# Reshaping an antibody interface against ZapC

The starting design was an antibody Fv modelled against ZapC, a cell division protein from Idiomarina loihiensis. Every structure and outcome described here was computed rather than measured.

Target sequence: MESESHWLWLFNTESGKLSVKLSDTDVFDTPYKPSQLVNIHFNEQMMDIEDATTFQIVSETLEAYPADKMPCAPQNAALNATAWCRFGRPQMPQSWHFQKSDISEWPLERRLCELNSGFDQGLFLILDTDDEFATCLLLSEGMQLSAIKSLRQYHVIKVTLNRLLPATVDLALSAQSNWGQQLA

Starting design: VH: QVQLVQSGAEVKKPGASVKLSCKASGYTFTEYYINWVRQAPGKGLEWIARIYPGSGSTYYNEKFKGRATLTADKSTSTAYMQLSSLRSEDTAVYFCARDTPGYWLKGYFDYWGQGTTVTVSS VL: DIVMTQSPSSLSASVGDRVTITCKASQGISSYVAWYQQKPGKAPKALIYSASTLQSGVPDRFTGSGSGTDFTLTISSLQPEDFADYFCQQHNSYPLTFGGGTKVEIK

Computed backbone of the complex, before any changes:
């Protein structure tokens, strides 16, 4: 069954809601407001092959983690990530919310990170990186950024690379792998 | 109509440098990575480096770091690779290739230039 | 560096045959494999990316499969125009690396 190849982007100009029509009876709503989006001048639009492939590989990446280590359903994260990759407005960096790390570059294969606000530490999916910045989607249910500000699940923030921390779930898997090599 | 048109064949002596060009058309030059890949006669493909023309950001295969230099000219939509301190084992066809957009799909080359043959001989 | 071990290095087959080419990665690379076709004197042509996604304009007799370390390109019914070299490539991490290639000769 290739349901991703038949999915439709929906945009309701009156409500400002970006959604994915998964079937005749099943619609997934993204949490993004029109002010966060670009290229939304449509009512319905076929999800193209690159969108479908992005959804699939993000889903597979997250499904490789133990379910009890993920704060979200992989499909929901992948739908929101795909929506942002296609329609997300370029972000201004907001690094001041987060404590610095020693990171100056980030390897392509590391798809998860954590950010620490001093109030909370959240798990994020990386949507994009370059030599200077990372665009990160919150996977945790919420994250306090300051005394009065929080970031909601699936919302996106852009930071300099020196705010990124290795994800705890990746460090645990790496340590487990090294242990296995030593014992074999 | 994405097209990458590369400069003509080069014959060089050991120790020289070569600068290859790759002119892009049919898409927004600054929105896609350009990668350089070479193929020695009868051999497989070897990735050299990539550049993001929008920012000038580069990343090099460690084997070529210090010898390869990538640049891009936004006004002419042209990417360049200079390879210095040439040796006979640098004899190869050099390709530029466009990287697909999007972080989760990048590193895949959807369009390739025709290749430039570089021959290094004494 | 991730080593991509491709096999066989060459094969001969008849038109209409099913052809299978494999690549094995030296470590897990999820589904980050691309496949290319290269004819003599020409640049590589993209066939498949992300292990199984067919590039636009590529015939559906080409299929890719696999995840983790083991990947397969299959041509379901070989055609005369499919005579070429085939390469796998991982796009999981830098440096990007290629398999050694498979030469497909048509009998």
């Amino acid at each position: 069954m290739e349901s991703e190849s038949h999915w439709l982007w929906l945009f309701n100009t009156e409500s400002g809601k970006l959604s994915v029509k998964l079937s005749d009876t099943d619609v997934f709503d993204t949490p993004y407001k029109p002010s966060q989006l670009v290229n939304i001048h449509f009512n319905e639009q076929m999800m193209d092959i690159e969108d479908a492939t992005t959804f699939q590989i993000v889903s597979e990446t997250l499904e490789a983690y133990p379910a009890d280590k993920m704060p979200c359903a992989p499909q929901n994260a992948a739908l929101n990530a795909t929506a942002w990759c296609r329609f997300g407005r370029p972000q201004m960096p907001q690094s001041w919310h987060f404590q610095k790390s020693d990171i100056s570059e980030w390897p392509l294969e590391r798809r998860l990170c954590e950010l620490n606000s001093g109030f909370d530490q959240g798990l994020f999916l990386i949507l994009d990186t370059d030599d200077e910045f990372a665009t990160c989607l919150l996977l945790s249910e919420g994250m306090q950024l300051s005394a009065i500000k929080s970031l909601r699940q699936y919302h996106v923030i852009k930071v300099t690379l020196n705010r990124l921390l290795p994800a705890t779930v990746d460090l645990a898997l790496s340590a487990q792998s090294n242990w296995g090599q030593q014992l074999a | 109509q994405v097209q990458l048109v590369q400069s003509g064949a080069e014959v060089k002596k050991p120790g020289a440098s070569v600068k290859l060009s790759c002119k892009a058309s049919g898409y927004t030059f600054t929105e896609y990575y350009i990668n350089w890949v070479r193929q020695a006669p009868g051999k497989g493909l070897e990735w050299i480096a990539r550049i993001y023309p929008g920012s000038g950001s580069t990343y090099y295969n460690e084997k070529f770091k210090g010898r390869a230099t990538l640049t891009a000219d936004k006004s002419t939509s042209t990417a360049y690779m200079q390879l210095s301190s040439l040796r006979s084992e640098d004899t190869a066809v050099y390709f530029c290739a466009r990287d697909t957009p999007g972080y989760w799909l990048k590193g895949y080359f959807d369009y390739w230039g025709q290749g430039t043959t570089v021959t290094v001989s004494s | 560096d991730i080593v991509m071990t491709q096999s066989p290095s060459s094969l001969s087959a008849s038109v209409g045959d099913r052809v299978t080419i494999t690549c094995k990665a030296s470590q897990g690379i999820s589904s980050y494999v691309a496949w290319y076709q290269q004819k003599p004197g020409k640049a590589p042509k993209a066939l498949i990316y992300s292990a199984s996604t067919l590039q636009s304009g590529v015939p559906d007799r080409f299929t890719g499969s696999g995840s983790g370390t083991d990947f397969t390109l299959t041509i379901s019914s070989l055609q005369p125009e499919d005579f070429a070299d085939y390469f796998c490539q991982q796009h999981n991490s830098y440096p990007l690396t290629f398999g050694g290639g498979t030469k497909v000769e048509i009998k």

Numbering runs sequentially along each chain, not by an antibody scheme. In CDR-H3, heavy-chain Y103 lay against the target's I126–T129 strand and a neighbouring loop, while heavy-chain W104 reached between that strand and the helix carrying target I57 and V58. The light chain touched the same helix and loop, and heavy-chain S57 hydrogen-bonded to target D131. Each trial modified the working design, meaning the best one so far.

## Trial 1

Heavy-chain G102->A and K106->Y changed CDR-H3, where the glycine had no stable target contact and the lysine rested against target L108. Predicted binding fell far below that of the working design. The variant could not be placed reliably on the target, so no contacts explained the loss.

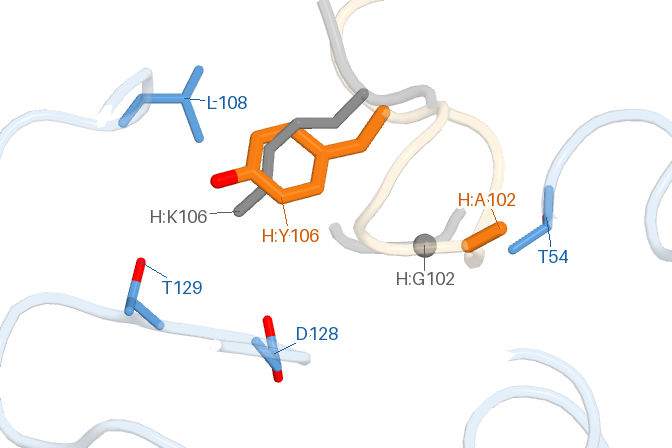
Heavy-chain K106->Y and G102->A are shown with target L108, D128 and T129, with old side chains gray, new ones orange and target residues blue. Here and below, any dashes link polar atoms that lie close in one sampled model; the text goes by what most predictions agree on, which may be fewer bonds.

## Trial 2

Heavy-chain G102->A was paired with W104->F. The tryptophan had touched target I57, V58, T61, R111 and L125 and hydrogen-bonded to the I126 backbone. In the model, the pair seemed to slightly disfavor complex formation.

Phenylalanine kept most of the packing but, lacking the indole NH, lost the hydrogen bond. That may have mattered, although the alanine could also have contributed.

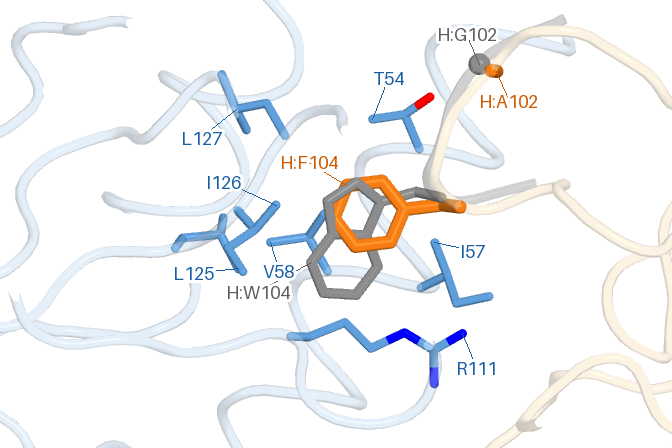
Heavy-chain W104->F and G102->A are shown with target I57, V58, R111, L125 and I126.

## Trial 3

Heavy-chain S57->R and G102->A came with light-chain T53->Y. The CDR-H2 serine had bonded to target D131, and the CDR-L2 threonine had touched target I49 and hydrogen-bonded to target T53. The variant was predicted to be a much weaker binder.

The arginine bonded to target D131's backbone, and the tyrosine spread to target A52 and Q56. However, heavy-chain W104 lost its contacts with target T61 and I126, suggesting that new peripheral contacts came at the centre's expense.

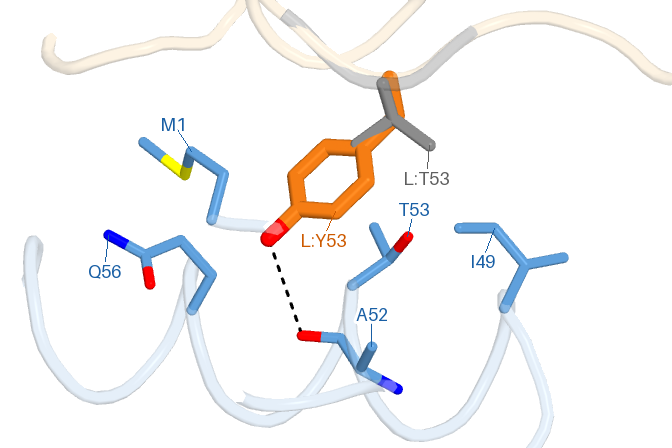
Light-chain T53->Y is shown with target I49, A52, T53 and Q56.

## Trial 4

Heavy-chain G102->A accompanied L105->Y, replacing a CDR-H3 leucine that lay against target E50 and T53. Computed binding was probably down against the working design.

The tyrosine hydrogen-bonded to target T54 and the E50 backbone. Meanwhile, heavy-chain Y103 lost its packing against target L108 and heavy-chain W104 lost its backbone bond, which may have outweighed the gains.

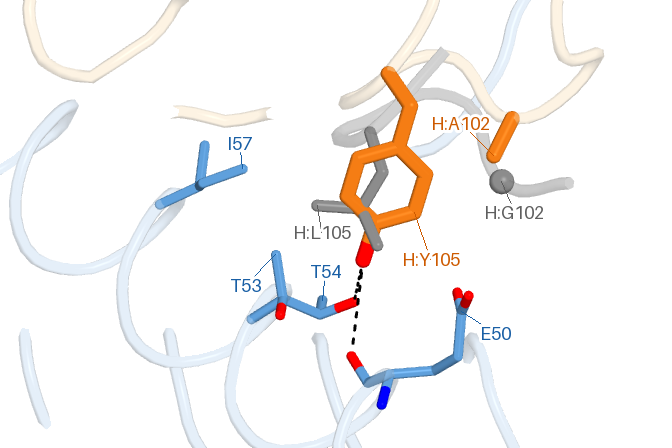
Heavy-chain L105->Y and G102->A are shown with target E50, T53 and T54.

## Trial 5

Heavy-chain G102->A and G107->D replaced two CDR-H3 glycines, neither in steady contact with the target. The prediction was that they probably disfavored complex formation.

The aspartate only grazed target L108, and heavy-chain Y103 stopped packing against that residue. Replacing two flexible glycines may have altered the loop's shape.

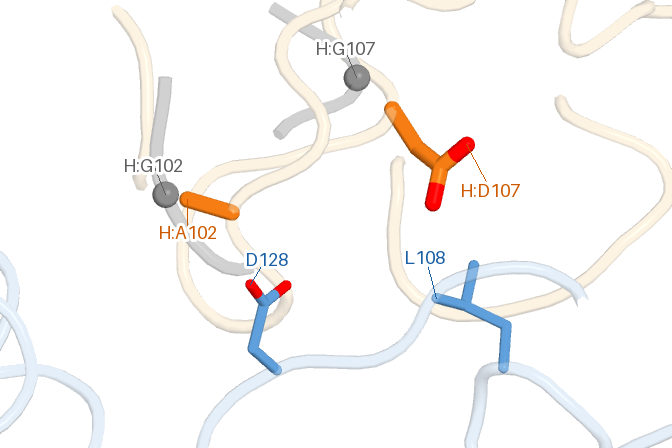
Heavy-chain G102->A and G107->D are shown with target L108 and D128.

## Trial 6

Heavy-chain K106->R alone replaced the lysine resting on target L108. The variant was a stronger predicted binder and became the working design.

Arginine kept that contact and added a salt bridge to target D128 and a hydrogen bond to the target T129 backbone. The charge was unchanged, so the gain likely came from the guanidinium group's reach and multiple hydrogen-bond donors.

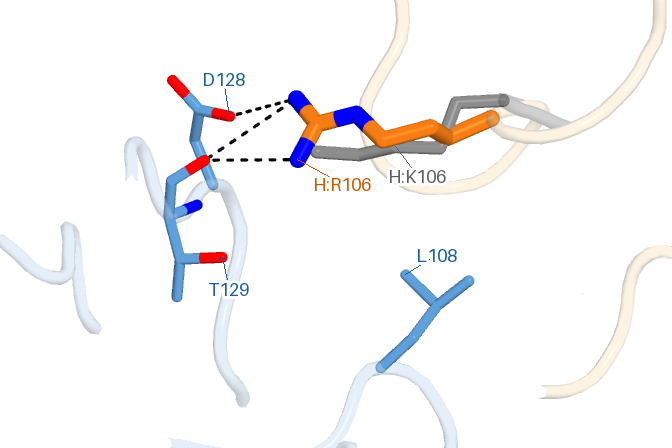
Heavy-chain K106->R is shown with target L108, D128 and T129.

## Trial 7

Heavy-chain D99->E and G102->A altered CDR-H3 residues without stable target contacts, while heavy-chain R106->K removed the arginine engaging target L108, D128 and T129. Modelled binding dropped sharply.

No dependable pose emerged. Undoing the arginine plausibly contributed. G102->A had by now appeared in six unsuccessful variants, but never alone, so its own cost remained unknown.

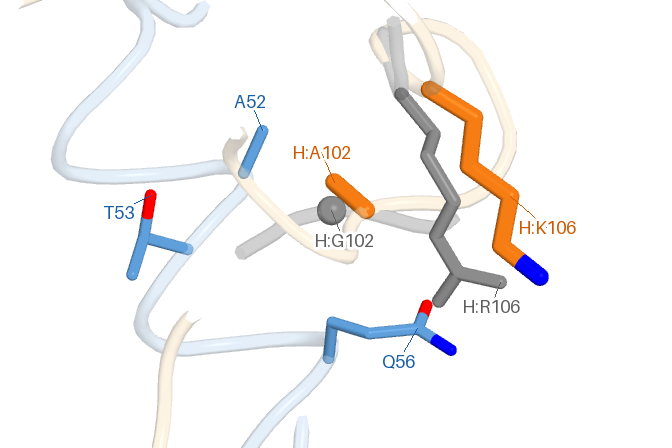
Heavy-chain R106->K and G102->A are shown with target A52, T53 and Q56, with the old binder overlaid on the variant's pose.

## Trial 8

Heavy-chain Y52->K in CDR-H2, K65->Q in the framework and G102->R in CDR-H3 replaced residues with no lasting target contact. Together they were predicted to favor complex formation, and all three were carried forward.

Only the arginine reached the target, forming salt bridges with E50 and D51 and hydrogen bonds to T54 and the E50 backbone. This acidic patch probably outweighed the like charge of nearby target R86, though no variant separated the three substitutions. Evidently, heavy-chain position 102 did not require glycine.

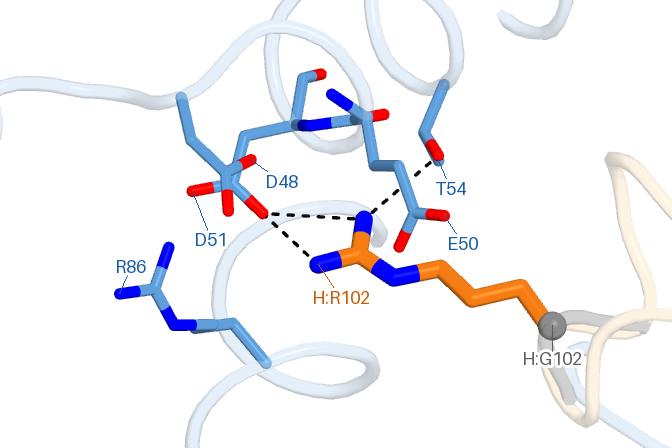
Heavy-chain G102->R is shown with target E50, D51, T54 and R86.

## Trial 9

Heavy-chain S55->R and S57->Y in CDR-H2 joined light-chain L96->Y in CDR-L3. Of the old residues, only S57 had a steady contact, with target D131. The variant was modelled as a roughly equal binder and was not kept.

The arginine paired with target E132, heavy-chain Y57 met target D131 and E132, and light-chain Y96 touched target L108. Heavy-chain R102 lost its salt bridge to target E50, possibly cancelling these gains.

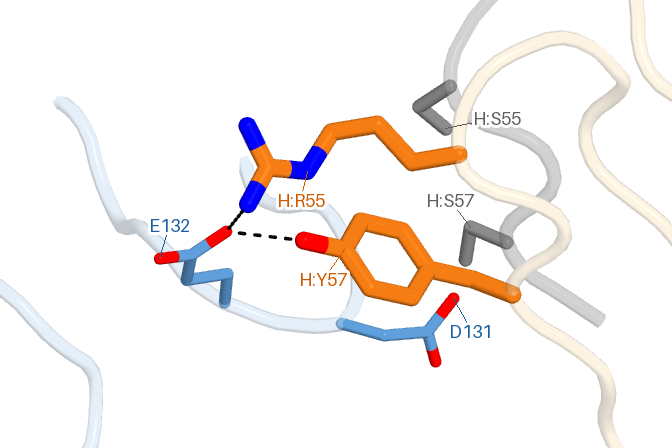
Heavy-chain S57->Y and S55->R are shown with target D131 and E132.

## Trial 10

Heavy-chain S57->Y returned with heavy-chain Y108->W in CDR-H3 and light-chain K24->Q in CDR-L1. The serine had bonded to target D131, the tyrosine had brushed target E50, and the lysine had no steady contact. Predicted binding was about flat, so the working design stood.

Heavy-chain Y57 again lay against target D131 and E132 and hydrogen-bonded to the latter, while the other new residues made no stable contact. Trading one hydrogen bond for another may have gained little.

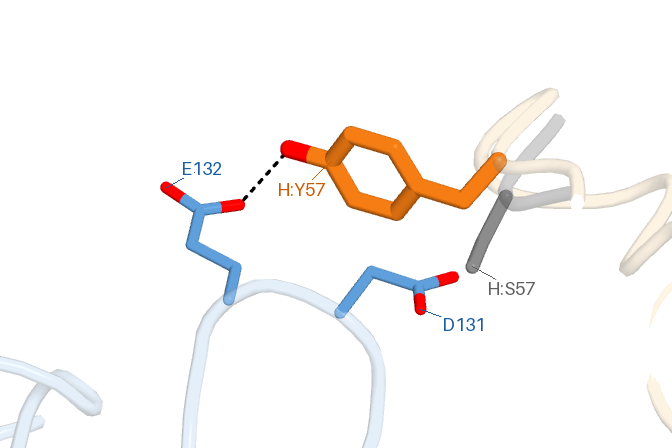
Heavy-chain S57->Y is shown with target D131 and E132.

## Trial 11

Heavy-chain S57->Y and Y108->W were combined with light-chain L96->Y, again replacing the serine at target D131 and two residues with little or no contact. The model suggested that this slightly favored complex formation, and it became the working design.

Heavy-chain Y57 bonded to target E132, and light-chain Y96 met target L108. As in the previous two trials, heavy-chain R50 gained a salt bridge to target D131 and heavy-chain W104 reached target L127. Small effects may have added up, but contacts did not explain any contribution from heavy-chain W108.

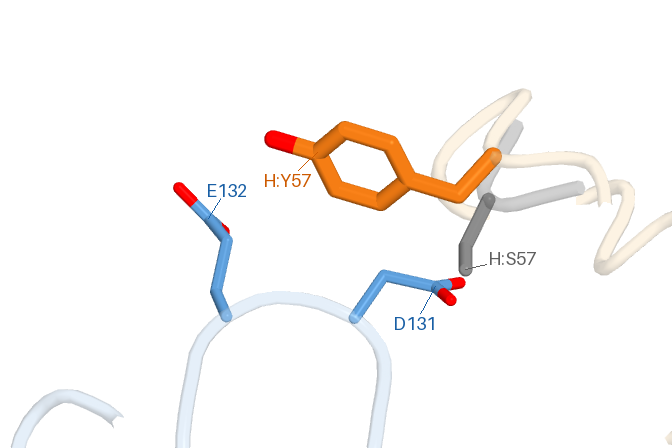
Heavy-chain S57->Y is shown beside target D131 and E132.

## Trial 12

Heavy-chain S55->R and light-chain K24->Q replaced residues lacking steady target contacts. The variant was predicted to bind about equally well and was set aside.

The arginine formed a salt bridge with target E132. Such pairs can yield little when they merely replace favorable interactions with water, which may have happened here.

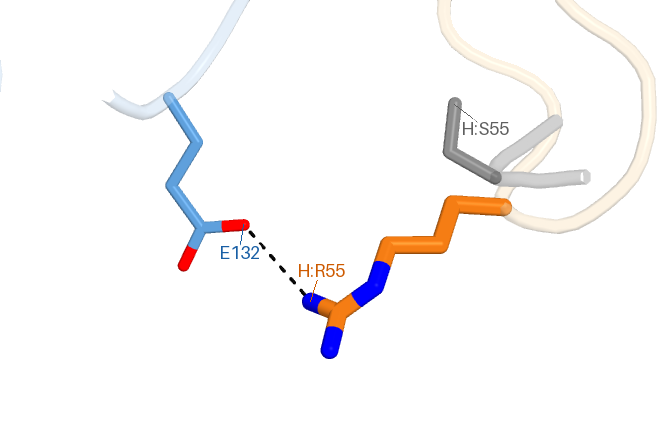
Heavy-chain S55->R is shown with target E132.

## Trial 13

Light-chain T53->N replaced the threonine that touched target I49 and hydrogen-bonded to target T53. Computed binding stayed essentially level, and the threonine was retained.

Asparagine preserved both contacts, suggesting that either small polar side chain could serve.

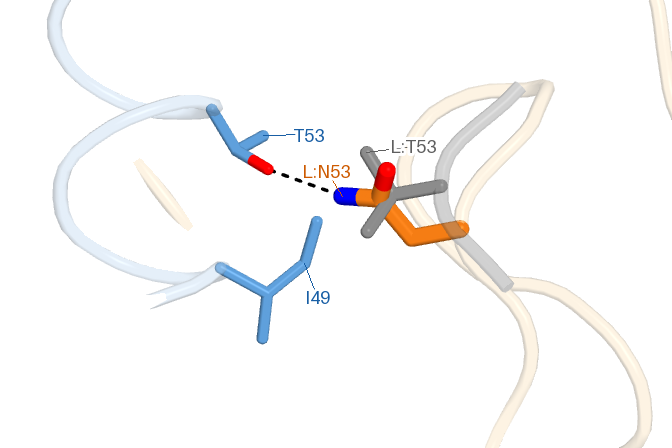
Light-chain T53->N is shown with target I49 and T53.

## Trial 14

Heavy-chain Y103->W came with light-chain Y32->K in CDR-L1. Besides covering the strand, the heavy-chain tyrosine had hydrogen-bonded to the backbone of target L108 and R110. The light-chain tyrosine had touched target I57 and bonded to R111. The pair was predicted to disfavor complex formation and was dropped.

Tryptophan kept the packing and bonded to target T129 but lost the loop hydrogen bonds. Lysine lost its predecessor's contacts and put a positive charge near target R111. Either change could explain the decline.

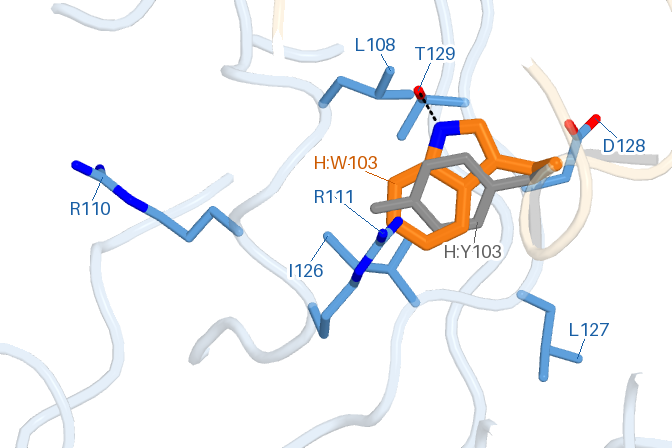
Heavy-chain Y103->W is shown with target L108, R110, R111 and I126–T129.

## Trial 15

Heavy-chain K52->Q, S55->R and Y57->S changed CDR-H2. Among the old residues, only the tyrosine had steadily touched the target, at D131 and E132. Modelled complex formation seemed largely unaffected, and the working design stayed.

The serine bonded to target D131, the arginine formed salt bridges with target D130 and E132, and the glutamine made no stable contact. This acidic loop appeared to accept alternative partners.

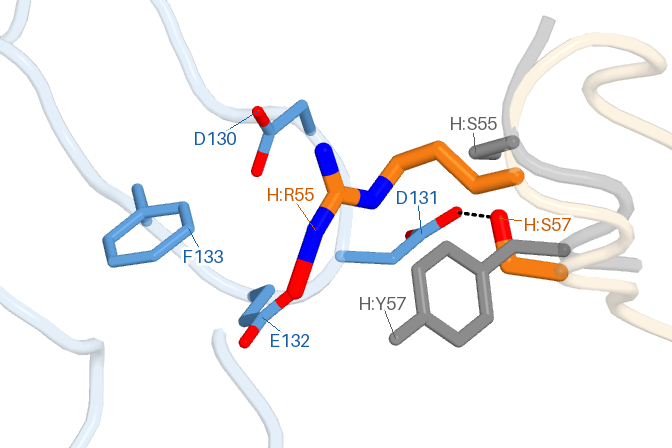
Heavy-chain Y57->S and S55->R are shown with target D130, D131 and E132.

## What the predictions favor

The best design came from trial 11. It carried heavy-chain Y52->K, S57->Y, K65->Q, G102->R, K106->R and Y108->W, plus light-chain L96->Y. Its interface was confidently modelled, and its predicted binding was far better than the starting design's.

Final design: VH: QVQLVQSGAEVKKPGASVKLSCKASGYTFTEYYINWVRQAPGKGLEWIARIKPGSGYTYYNEKFQGRATLTADKSTSTAYMQLSSLRSEDTAVYFCARDTPRYWLRGWFDYWGQGTTVTVSS VL: DIVMTQSPSSLSASVGDRVTITCKASQGISSYVAWYQQKPGKAPKALIYSASTLQSGVPDRFTGSGSGTDFTLTISSLQPEDFADYFCQQHNSYPYTFGGGTKVEIK

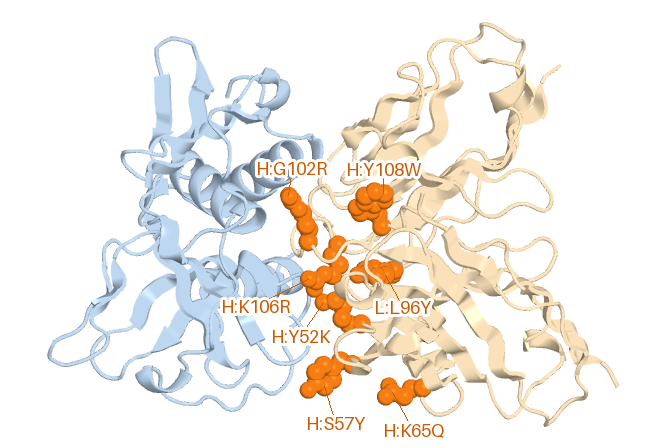
The final complex is shown with the target pale blue, the binder pale orange and the substituted side chains as orange spheres.

Against ZapC, the predictions favor an aromatic centre that also makes hydrogen bonds: heavy-chain Y103 at the target's strand and loop, heavy-chain W104 among target I57, V58 and L125, and light-chain Y32 beside target R111. Around it they favor arginines facing acidic residues, most clearly heavy-chain R106 at target D128 and probably heavy-chain R102 at target E50 and D51.

The edges appear more tolerant, accepting tyrosine or serine at heavy-chain 57 and threonine or asparagine at light-chain 53, while extra salt bridges from heavy-chain 55 brought no evident benefit. Although the evidence comes from combined substitutions, the predictions discourage alanine at heavy-chain 102, tyrosine at heavy-chain 106, positive charge beside target R111, and bulky additions that cost the central aromatics their contacts.